Designing a nanobody against a bacterial VRR-NUC domain-containing protein

The target, a VRR-NUC domain-containing protein from bacteria: MRERDIQALIKQYLQLKGWFVVKIHQSLGSYRGIADLYALKDGEHVWIEVKTPKGRTSKYQERFKEEIESHGGRYIVARGIEDLQKAGL

The starting nanobody, numbered sequentially rather than by an antibody scheme: QVQLVESGGGLVQPGGRLRLSCAASGFTSNFILMQWYRQSPGTERELVAAIITAYPLTDYGDSVKGRFTISRDNAKTTVYLEMNSLKPEDTATYYCSALVSDDRYWGRGTQVTVSS

Predicted complex (target, then binder):
Amino acid sequence: MRERDIQALIKQYLQLKGWFVVKIHQSLGSYRGIADLYALKDGEHVWIEVKTPKGRTSKYQERFKEEIESHGGRYIVARGIEDLQKAGL
Amino acid sequence: QVQLVESGGGLVQPGGRLRLSCAASGFTSNFILMQWYRQSPGTERELVAAIITAYPLTDYGDSVKGRFTISRDNAKTTVYLEMNSLKPEDTATYYCSALVSDDRYWGRGTQVTVSS
């Protein structure tokens, strides 16, 4: 399953669970390492980086994660729906 | 052009059964969140059931859990709502909805009336 398919599935799962989900399209003006998805539900914010089973996070993605978490945000690396379920989503 | 057509509504006695169908056409994606909503006069639409077409996952509103079952055909073009143990409070117009990425589509609705 390609990463874009996993991302679509994750988005549908979050939408099914009542989240407002925004796909982040990276461009020249984007924060380097920004996550693939942003989700909002009842004031709760979650950034989601989507990876294939073998995919690795870059140093830029790790830095973005650290910035989110140091500001009290929630960041999840997801390789499938099961990762979201384990995180309580 | 995307179309959603509901059918199978009607009048049934309390404790009865109905099967709703939603025929979907014009979609180019295999990644569709299909949902059933219902609405009574003077109320907001409420989510009844949901199914993801690309992954075997379903979900239900609390008021119908255990009584209603959402499913789909093998060709993934029709979604069903099996309604069992129907109650007067299930009386509503039932709408099929499809969410593809950020685009939401609605059917015209089918009326379900549960009355003795």

All structures and outcomes here are computed predictions, with no binding measurements behind them.

Round 1. The binder's Ser101, in CDR3, hydrogen-bonds to target Lys11 and, through a backbone bond, to Gln15, while Thr58 in CDR2 has no lasting contact. What do Thr58→Ser and Ser101→Asp do?

Prediction: The variant scores above the starting design and becomes the running best. Asp101 keeps the Gln15 bond and forms a salt bridge with Lys11. Ser58 stays clear of the target, so the new charge pair is the likelier cause.

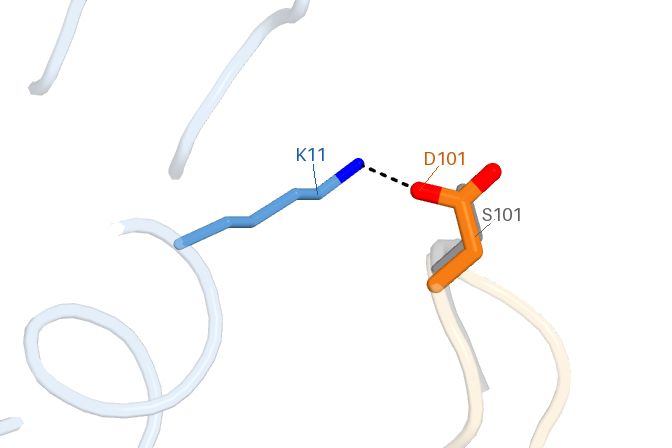
Ser101→Asp beside target Lys11, with the old side chain gray, the new one orange and target residues blue. These views use one predicted model apiece and draw its polar contacts as dashes; some don't hold up in repeat predictions, and the text doesn't count them.

Round 2. Binder Phe31, in CDR1, lies against target Asp5, Ala8 and Leu9, with a backbone hydrogen bond to Gln12. Ala50 in CDR2 meets target Leu16. How do Phe31→His and Ala50→Val fare?

Prediction: Predicted binding is reduced, and both are dropped. His31 retains only Ala8 and the Gln12 bond, and Val50 gains no new partner. The binder also loses its Asp101 salt bridge and Ile52's contact with target Tyr13, perhaps because the bulkier valine shifts its seating.

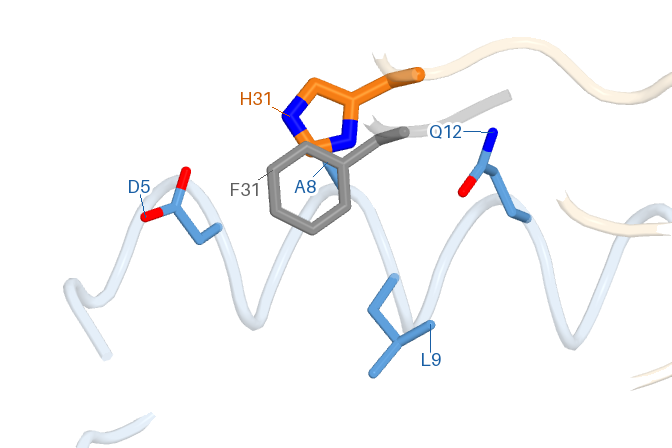
Phe31→His with target Asp5, Ala8, Leu9 and Gln12.

Round 3. Binder Ala54, in CDR2, only grazes target Leu9. What if Ala54→Pro accompanies Phe31→Tyr, at the ring covering target Asp5, Ala8 and Leu9?

Prediction: This pair scores below the running best and is set aside. Tyr31 covers the same residues, but the backbone bond to Gln12 passes to binder Ile32, Pro54 leaves the target, and Asp101 loses its Gln15 bond. Either change could have disturbed the loops.

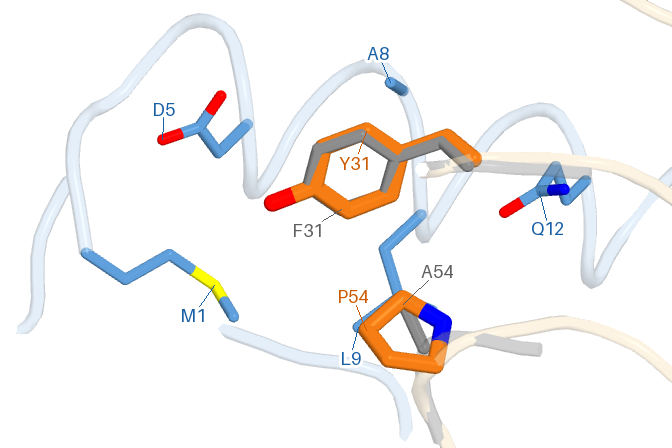
Phe31→Tyr and Ala54→Pro with target Met1, Asp5, Ala8, Leu9 and Gln12.

Round 4. Binder Leu99, in CDR3, rests against target Gln15. What follows from Leu99→Arg together with Phe31→Ser, which removes the ring beside target Asp5, Ala8 and Leu9?

Prediction: The changes are predicted to stabilize the complex, and both are kept. Ser31 gives up the ring's contacts but holds the backbone bond to Gln12 and adds a further hydrogen bond to it. Arg99 still lies against Gln15. Polar partners may suit these glutamines, though the credit cannot be divided.

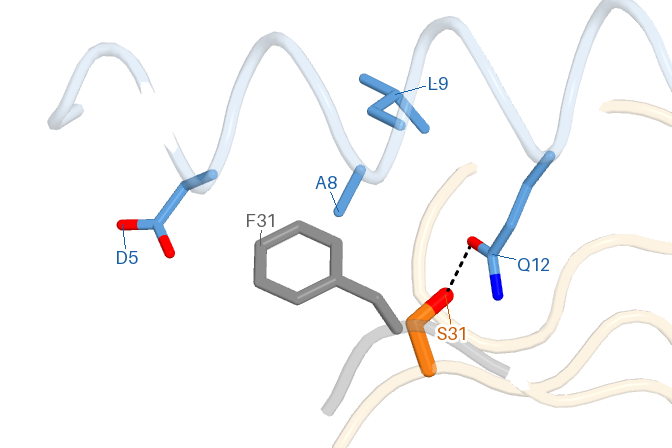
Phe31→Ser with target Asp5, Ala8, Leu9 and Gln12.

Round 5. Binder Tyr55, in CDR2, touches target Leu9 and Ile81 and hydrogen-bonds to Glu82, while Asp101 holds target Lys11 and Gln15. What comes of Tyr55→Phe with Asp101→His?

Prediction: The variant scores far below the running best and is discarded. Phe55, lacking the hydroxyl, loses Glu82 and also Ile81. His101 has no negative charge for Lys11 and merely brushes Gln15. Weakening separate parts of the interface at once may explain the size of the drop.

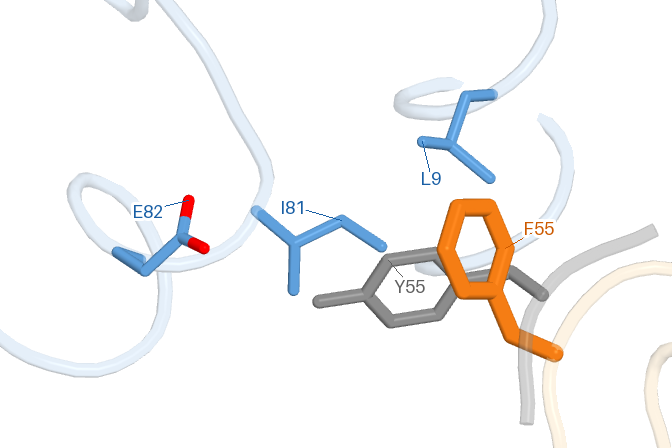
Tyr55→Phe with target Leu9, Ile81 and Glu82.

Round 6. Binder Ile32, in CDR1, skims target Gln12, and Ile52 in CDR2 sits against the helix bearing target Gln12, Tyr13 and Leu16. What is the effect of Ile32→Leu and Ile52→Met?

Prediction: Predicted binding is improved, giving a new running best. Leu32 remains marginal, and Ser31 loses its extra bond to Gln12. Met52 keeps the helix contacts and reaches target Ile81, so its longer, flexible chain may fill this nonpolar patch better.

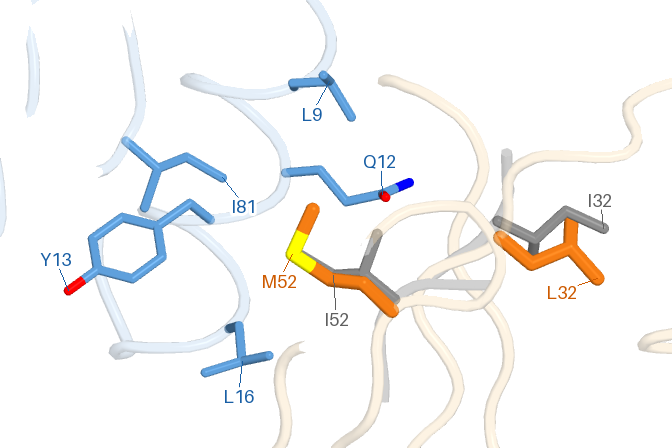
Ile52→Met and Ile32→Leu with target Leu9, Gln12, Tyr13, Leu16 and Ile81.

Round 7. Binder Ala50 touches target Leu16, and Asp101 now pairs with target Lys11 and Lys23 besides bonding to Gln15. Where do Ala50→Asp and Asp101→Glu lead?

Prediction: They are predicted to destabilize the complex and are not kept. The longer Glu101 holds only Lys11. Asp50 puts a charge against nonpolar Leu16, probably at a cost, and binder Asp59 loses its salt bridge to target Lys17.

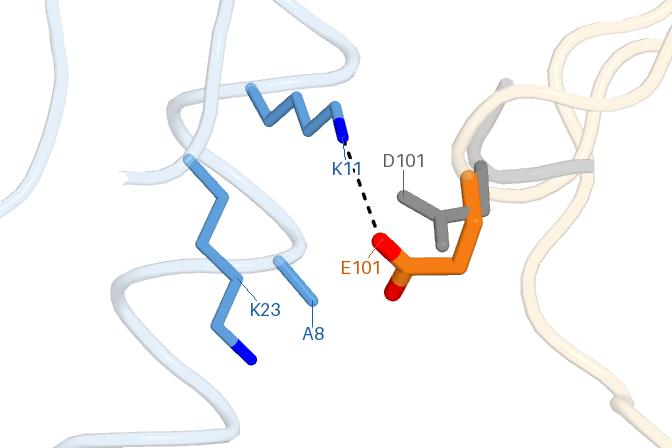
Asp101→Glu with target Ala8, Lys11 and Lys23.

Round 8. In CDR2, binder Tyr55 contacts target Ile81 and hydrogen-bonds to Glu82, while Leu57 meets target Tyr13. What happens with Tyr55→Val and Leu57→Ile?

Prediction: The pair scores above the running best and replaces it. Val55 gives up the Glu82 bond and only grazes Leu9 and Ile81. Ile57, however, spans Tyr13, Leu16 and Ile81, and binder Asp59 settles against Lys17. Broader nonpolar packing seems to outweigh the lost hydrogen bond.

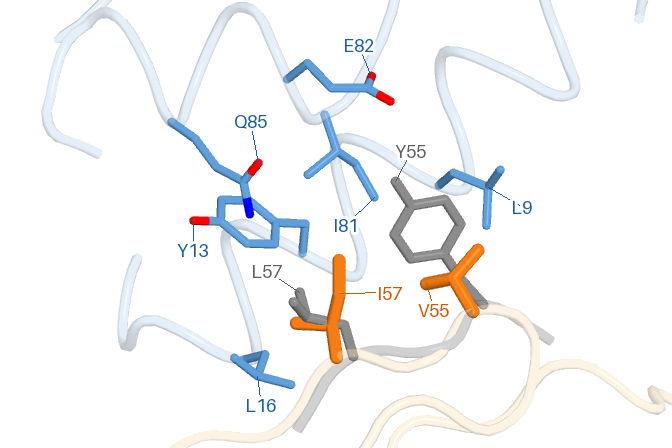
Leu57→Ile and Tyr55→Val with target Leu9, Tyr13, Leu16, Ile81, Glu82 and Gln85.

Round 9. Binder Ser58 brushes target Leu16, while Asp59 lies against Leu16 and Lys17 and forms a salt bridge with the lysine. What do Ser58→Val and Asp59→Glu bring?

Prediction: Predicted binding is about the same, so the running best stands. Val58 stays peripheral and Glu59 reproduces the aspartate's contacts, suggesting that flexible Lys17 accommodates either acid.

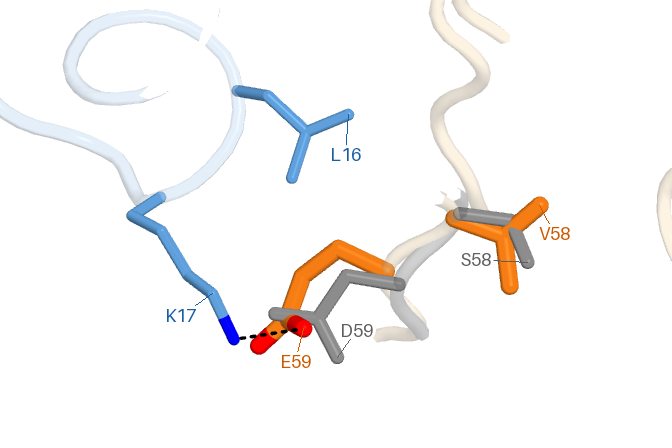
Asp59→Glu and Ser58→Val with target Leu16 and Lys17.

Round 10. Binder Ile57 covers target Tyr13, Leu16 and Ile81, and Arg99 leans on target Gln15. How does the design respond to Ile57→Asp and Arg99→Asp?

Prediction: Predicted binding is sharply reduced, and neither is kept. Asp57 retains only Tyr13, Asp99 hardly reaches Gln12 and Gln15, and the Asp101 salt bridge disappears. Short, charged side chains probably cannot replace the packing of the originals.

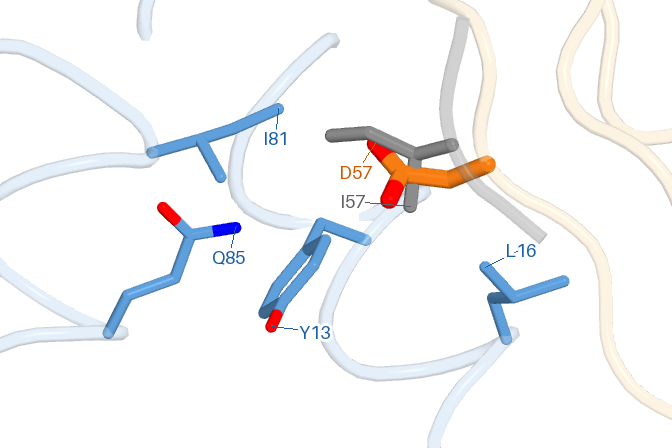
Ile57→Asp with target Tyr13, Leu16, Ile81 and Gln85.

Round 11. In CDR1, binder Ser31 hydrogen-bonds to target Gln12, and Leu33 nestles against target Gln12, Gln15 and Leu16. What results from Ser31→Ala and Leu33→Phe?

Prediction: The variant is dropped, scoring far below the running best. Ala31 loses the hydrogen bonds. Phe33 keeps leucine's partners, but Arg99 lets go of Gln15 and Asp101 loses its bridge to Lys11, as though the larger ring crowds CDR3.

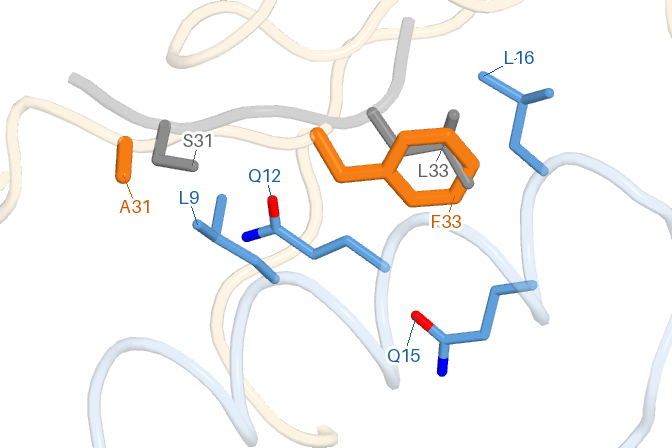
Leu33→Phe and Ser31→Ala with target Leu9, Gln12, Gln15 and Leu16.

Round 12. With binder Ile57 on target Tyr13, Leu16 and Ile81, and Ser58 at the edge of Leu16, what do Ile57→Tyr and Ser58→Glu do?

Prediction: They are predicted to destabilize the complex greatly and are discarded. Tyr57 keeps those partners and adds a hydrogen bond to Lys17, while Glu58 makes no lasting contact. Binder Leu33 slips off Gln12 and Asp59 packs less against Lys17, but the contacts do not explain so large a loss.

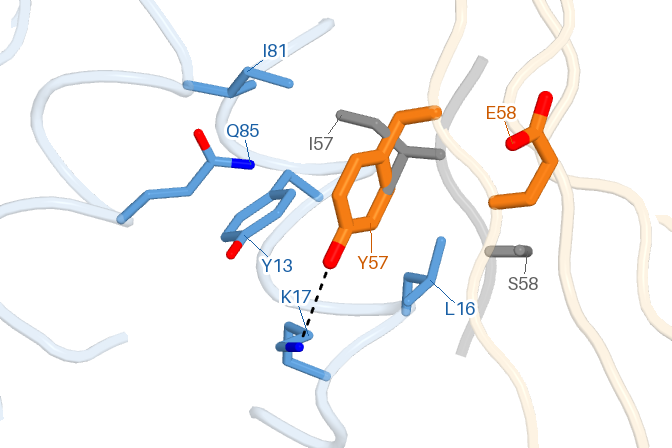
Ile57→Tyr and Ser58→Glu with target Tyr13, Leu16, Lys17, Ile81 and Gln85.

Round 13. Binder Ala50 sits against target Leu16, which its CDR2 neighbor Ile51 scarcely touches. How do Ala50→Ile and Ile51→Tyr turn out?

Prediction: The variant scores far below the running best, which stays. No reliable binding arrangement emerges, so its contacts are unknown. Extra bulk might crowd Leu16 or distort the base of the loop.

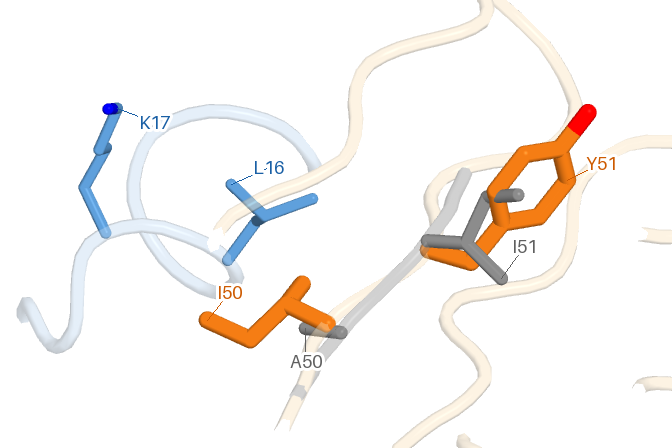
Ala50→Ile and Ile51→Tyr, laid onto the earlier design's pose, with target Leu16 and Lys17.

Round 14. Binder Leu33 meets target Gln12, Gln15 and Leu16, and Ile51 is at the fringe of Leu16. What follows Leu33→Val with Ile51→Asp?

Prediction: Predicted binding is greatly reduced, and both are dropped. The shorter Val33 misses Gln15, and Ser31 loses its backbone bond to Gln12. Asp51 remains marginal, but position 51 usually faces a nanobody's core, where a charge could unsettle the fold.

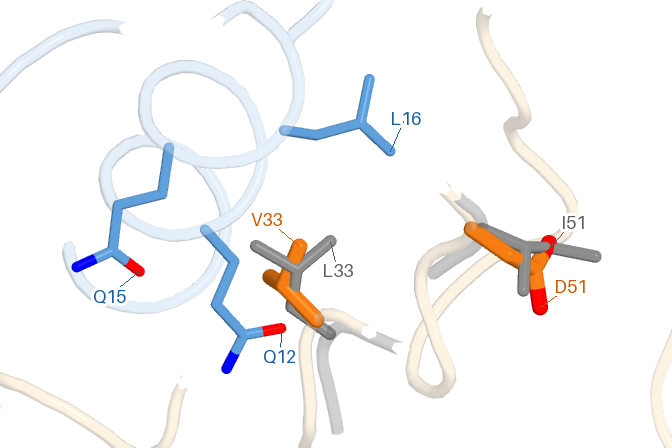
Leu33→Val and Ile51→Asp with target Gln12, Gln15 and Leu16.

Round 15. Binder Leu33 and Arg99 both contact target Gln15, with Leu33 also touching Gln12 and Leu16. What about Leu33→Ser and Arg99→Met?

Prediction: This pair scores far below the running best and is left behind, with a placement too uncertain to assign contacts. Having failed alongside phenylalanine, valine and now serine, position 33 appears to need leucine's size and shape, although each test included another change.

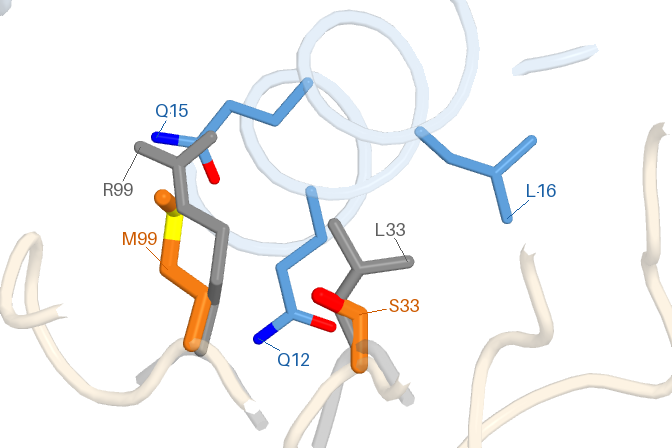
Leu33→Ser and Arg99→Met with target Gln12, Gln15 and Leu16.

Round 16. Binder Asp101 and Asp102, in CDR3, both form salt bridges with target Lys11, and Asp101 has its backbone bond to Gln15. What is the effect of Asp101→Tyr and Asp102→Ser?

Prediction: The changes are predicted to destabilize the complex and are not adopted. Both neutral residues only skim Lys11, and the Gln15 bond is gone. Leaving the lysine without an acidic partner is the likely cost.

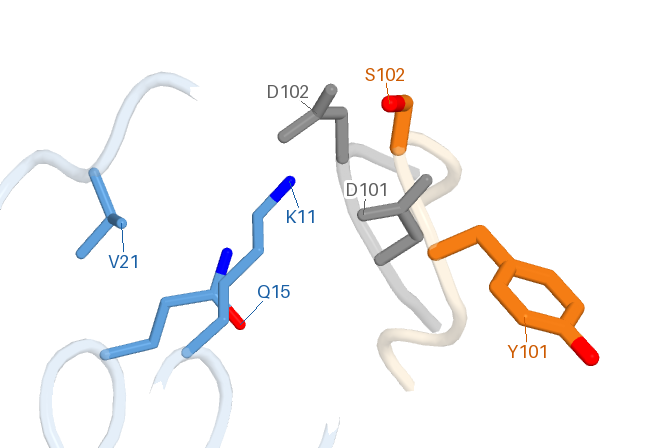
Asp101→Tyr and Asp102→Ser with target Lys11, Gln15 and Val21.

Round 17. Binder Met52 lies along target Gln12, Tyr13 and Leu16, while Asp101 engages target Lys11 and Gln15. How do Met52→Leu and Asp101→Gly compare?

Prediction: The running best is retained, as the variant scores below it. Leu52 keeps methionine's partners, though binder Leu33 comes off Gln12. Gly101 preserves the backbone bond but cannot form the salt bridge, which may be the larger loss.

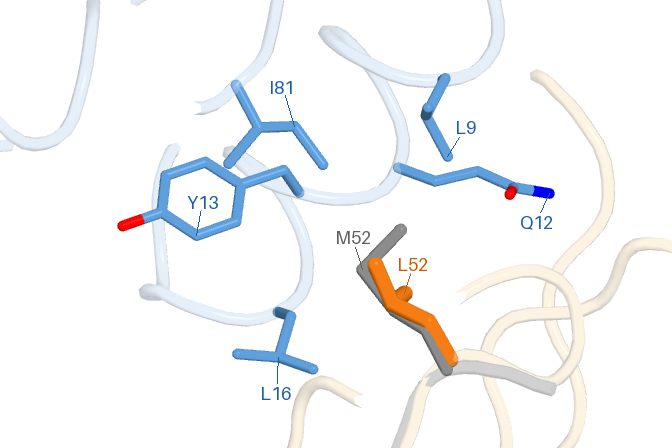
Met52→Leu with target Leu9, Gln12, Tyr13, Leu16 and Ile81.

Round 18. Binder Leu32 grazes target Gln12, and Val55 lightly touches target Leu9 and Ile81. What comes of Leu32→Pro and Val55→Leu?

Prediction: Predicted binding is reduced, and neither is kept. Pro32 still grazes Gln12, and Leu55 brushes only Ile81. Such small differences explain little, though proline could constrain CDR1 between Ser31 and Leu33.

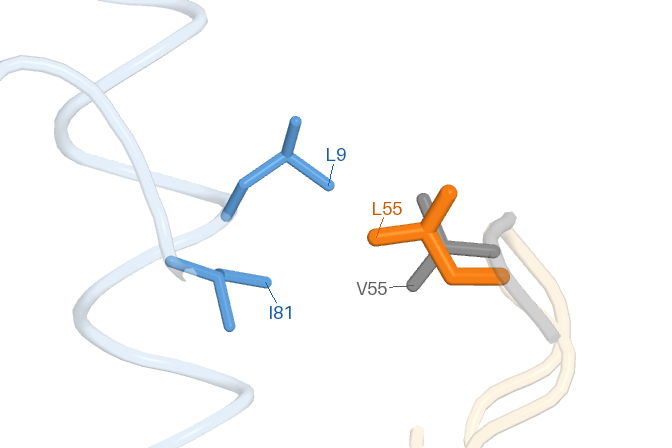
Val55→Leu with target Leu9 and Ile81.

The best design overall is the one from round 8. It scores far above the start, with a confidently predicted interface, and carries Phe31→Ser, Ile32→Leu, Ile52→Met, Tyr55→Val, Leu57→Ile, Thr58→Ser, Leu99→Arg and Ser101→Asp.

Its sequence: QVQLVESGGGLVQPGGRLRLSCAASGFTSNSLLMQWYRQSPGTERELVAAIMTAVPISDYGDSVKGRFTISRDNAKTTVYLEMNSLKPEDTATYYCSARVDDDRYWGRGTQVTVSS

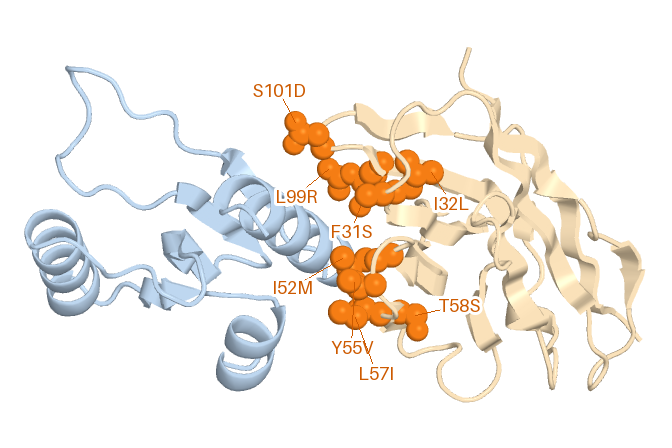
The whole final complex, with the target pale blue, the binder pale orange and side chains that differ from the start as orange spheres.

The predictions favor a binder that covers the target's helical patch of Tyr13, Leu16 and Ile81 with fitted nonpolar side chains: Leu33, a small Ala50, Met52 and Ile57. Around this patch they favor Ser31 hydrogen-bonding to target Gln12 and the long Arg99 against target Gln15. They also favor acids facing the target's lysines, with Asp101 and Asp102 at Lys11 and either aspartate or glutamate at position 59 for Lys17.

Because changes came in pairs, the cautions for any single position are inferences. The predictions disfavor enlarging binder position 50, resizing Leu33, replacing Ile51 or Asp101, putting aspartate or tyrosine at 57, and introducing proline at 32 or 54.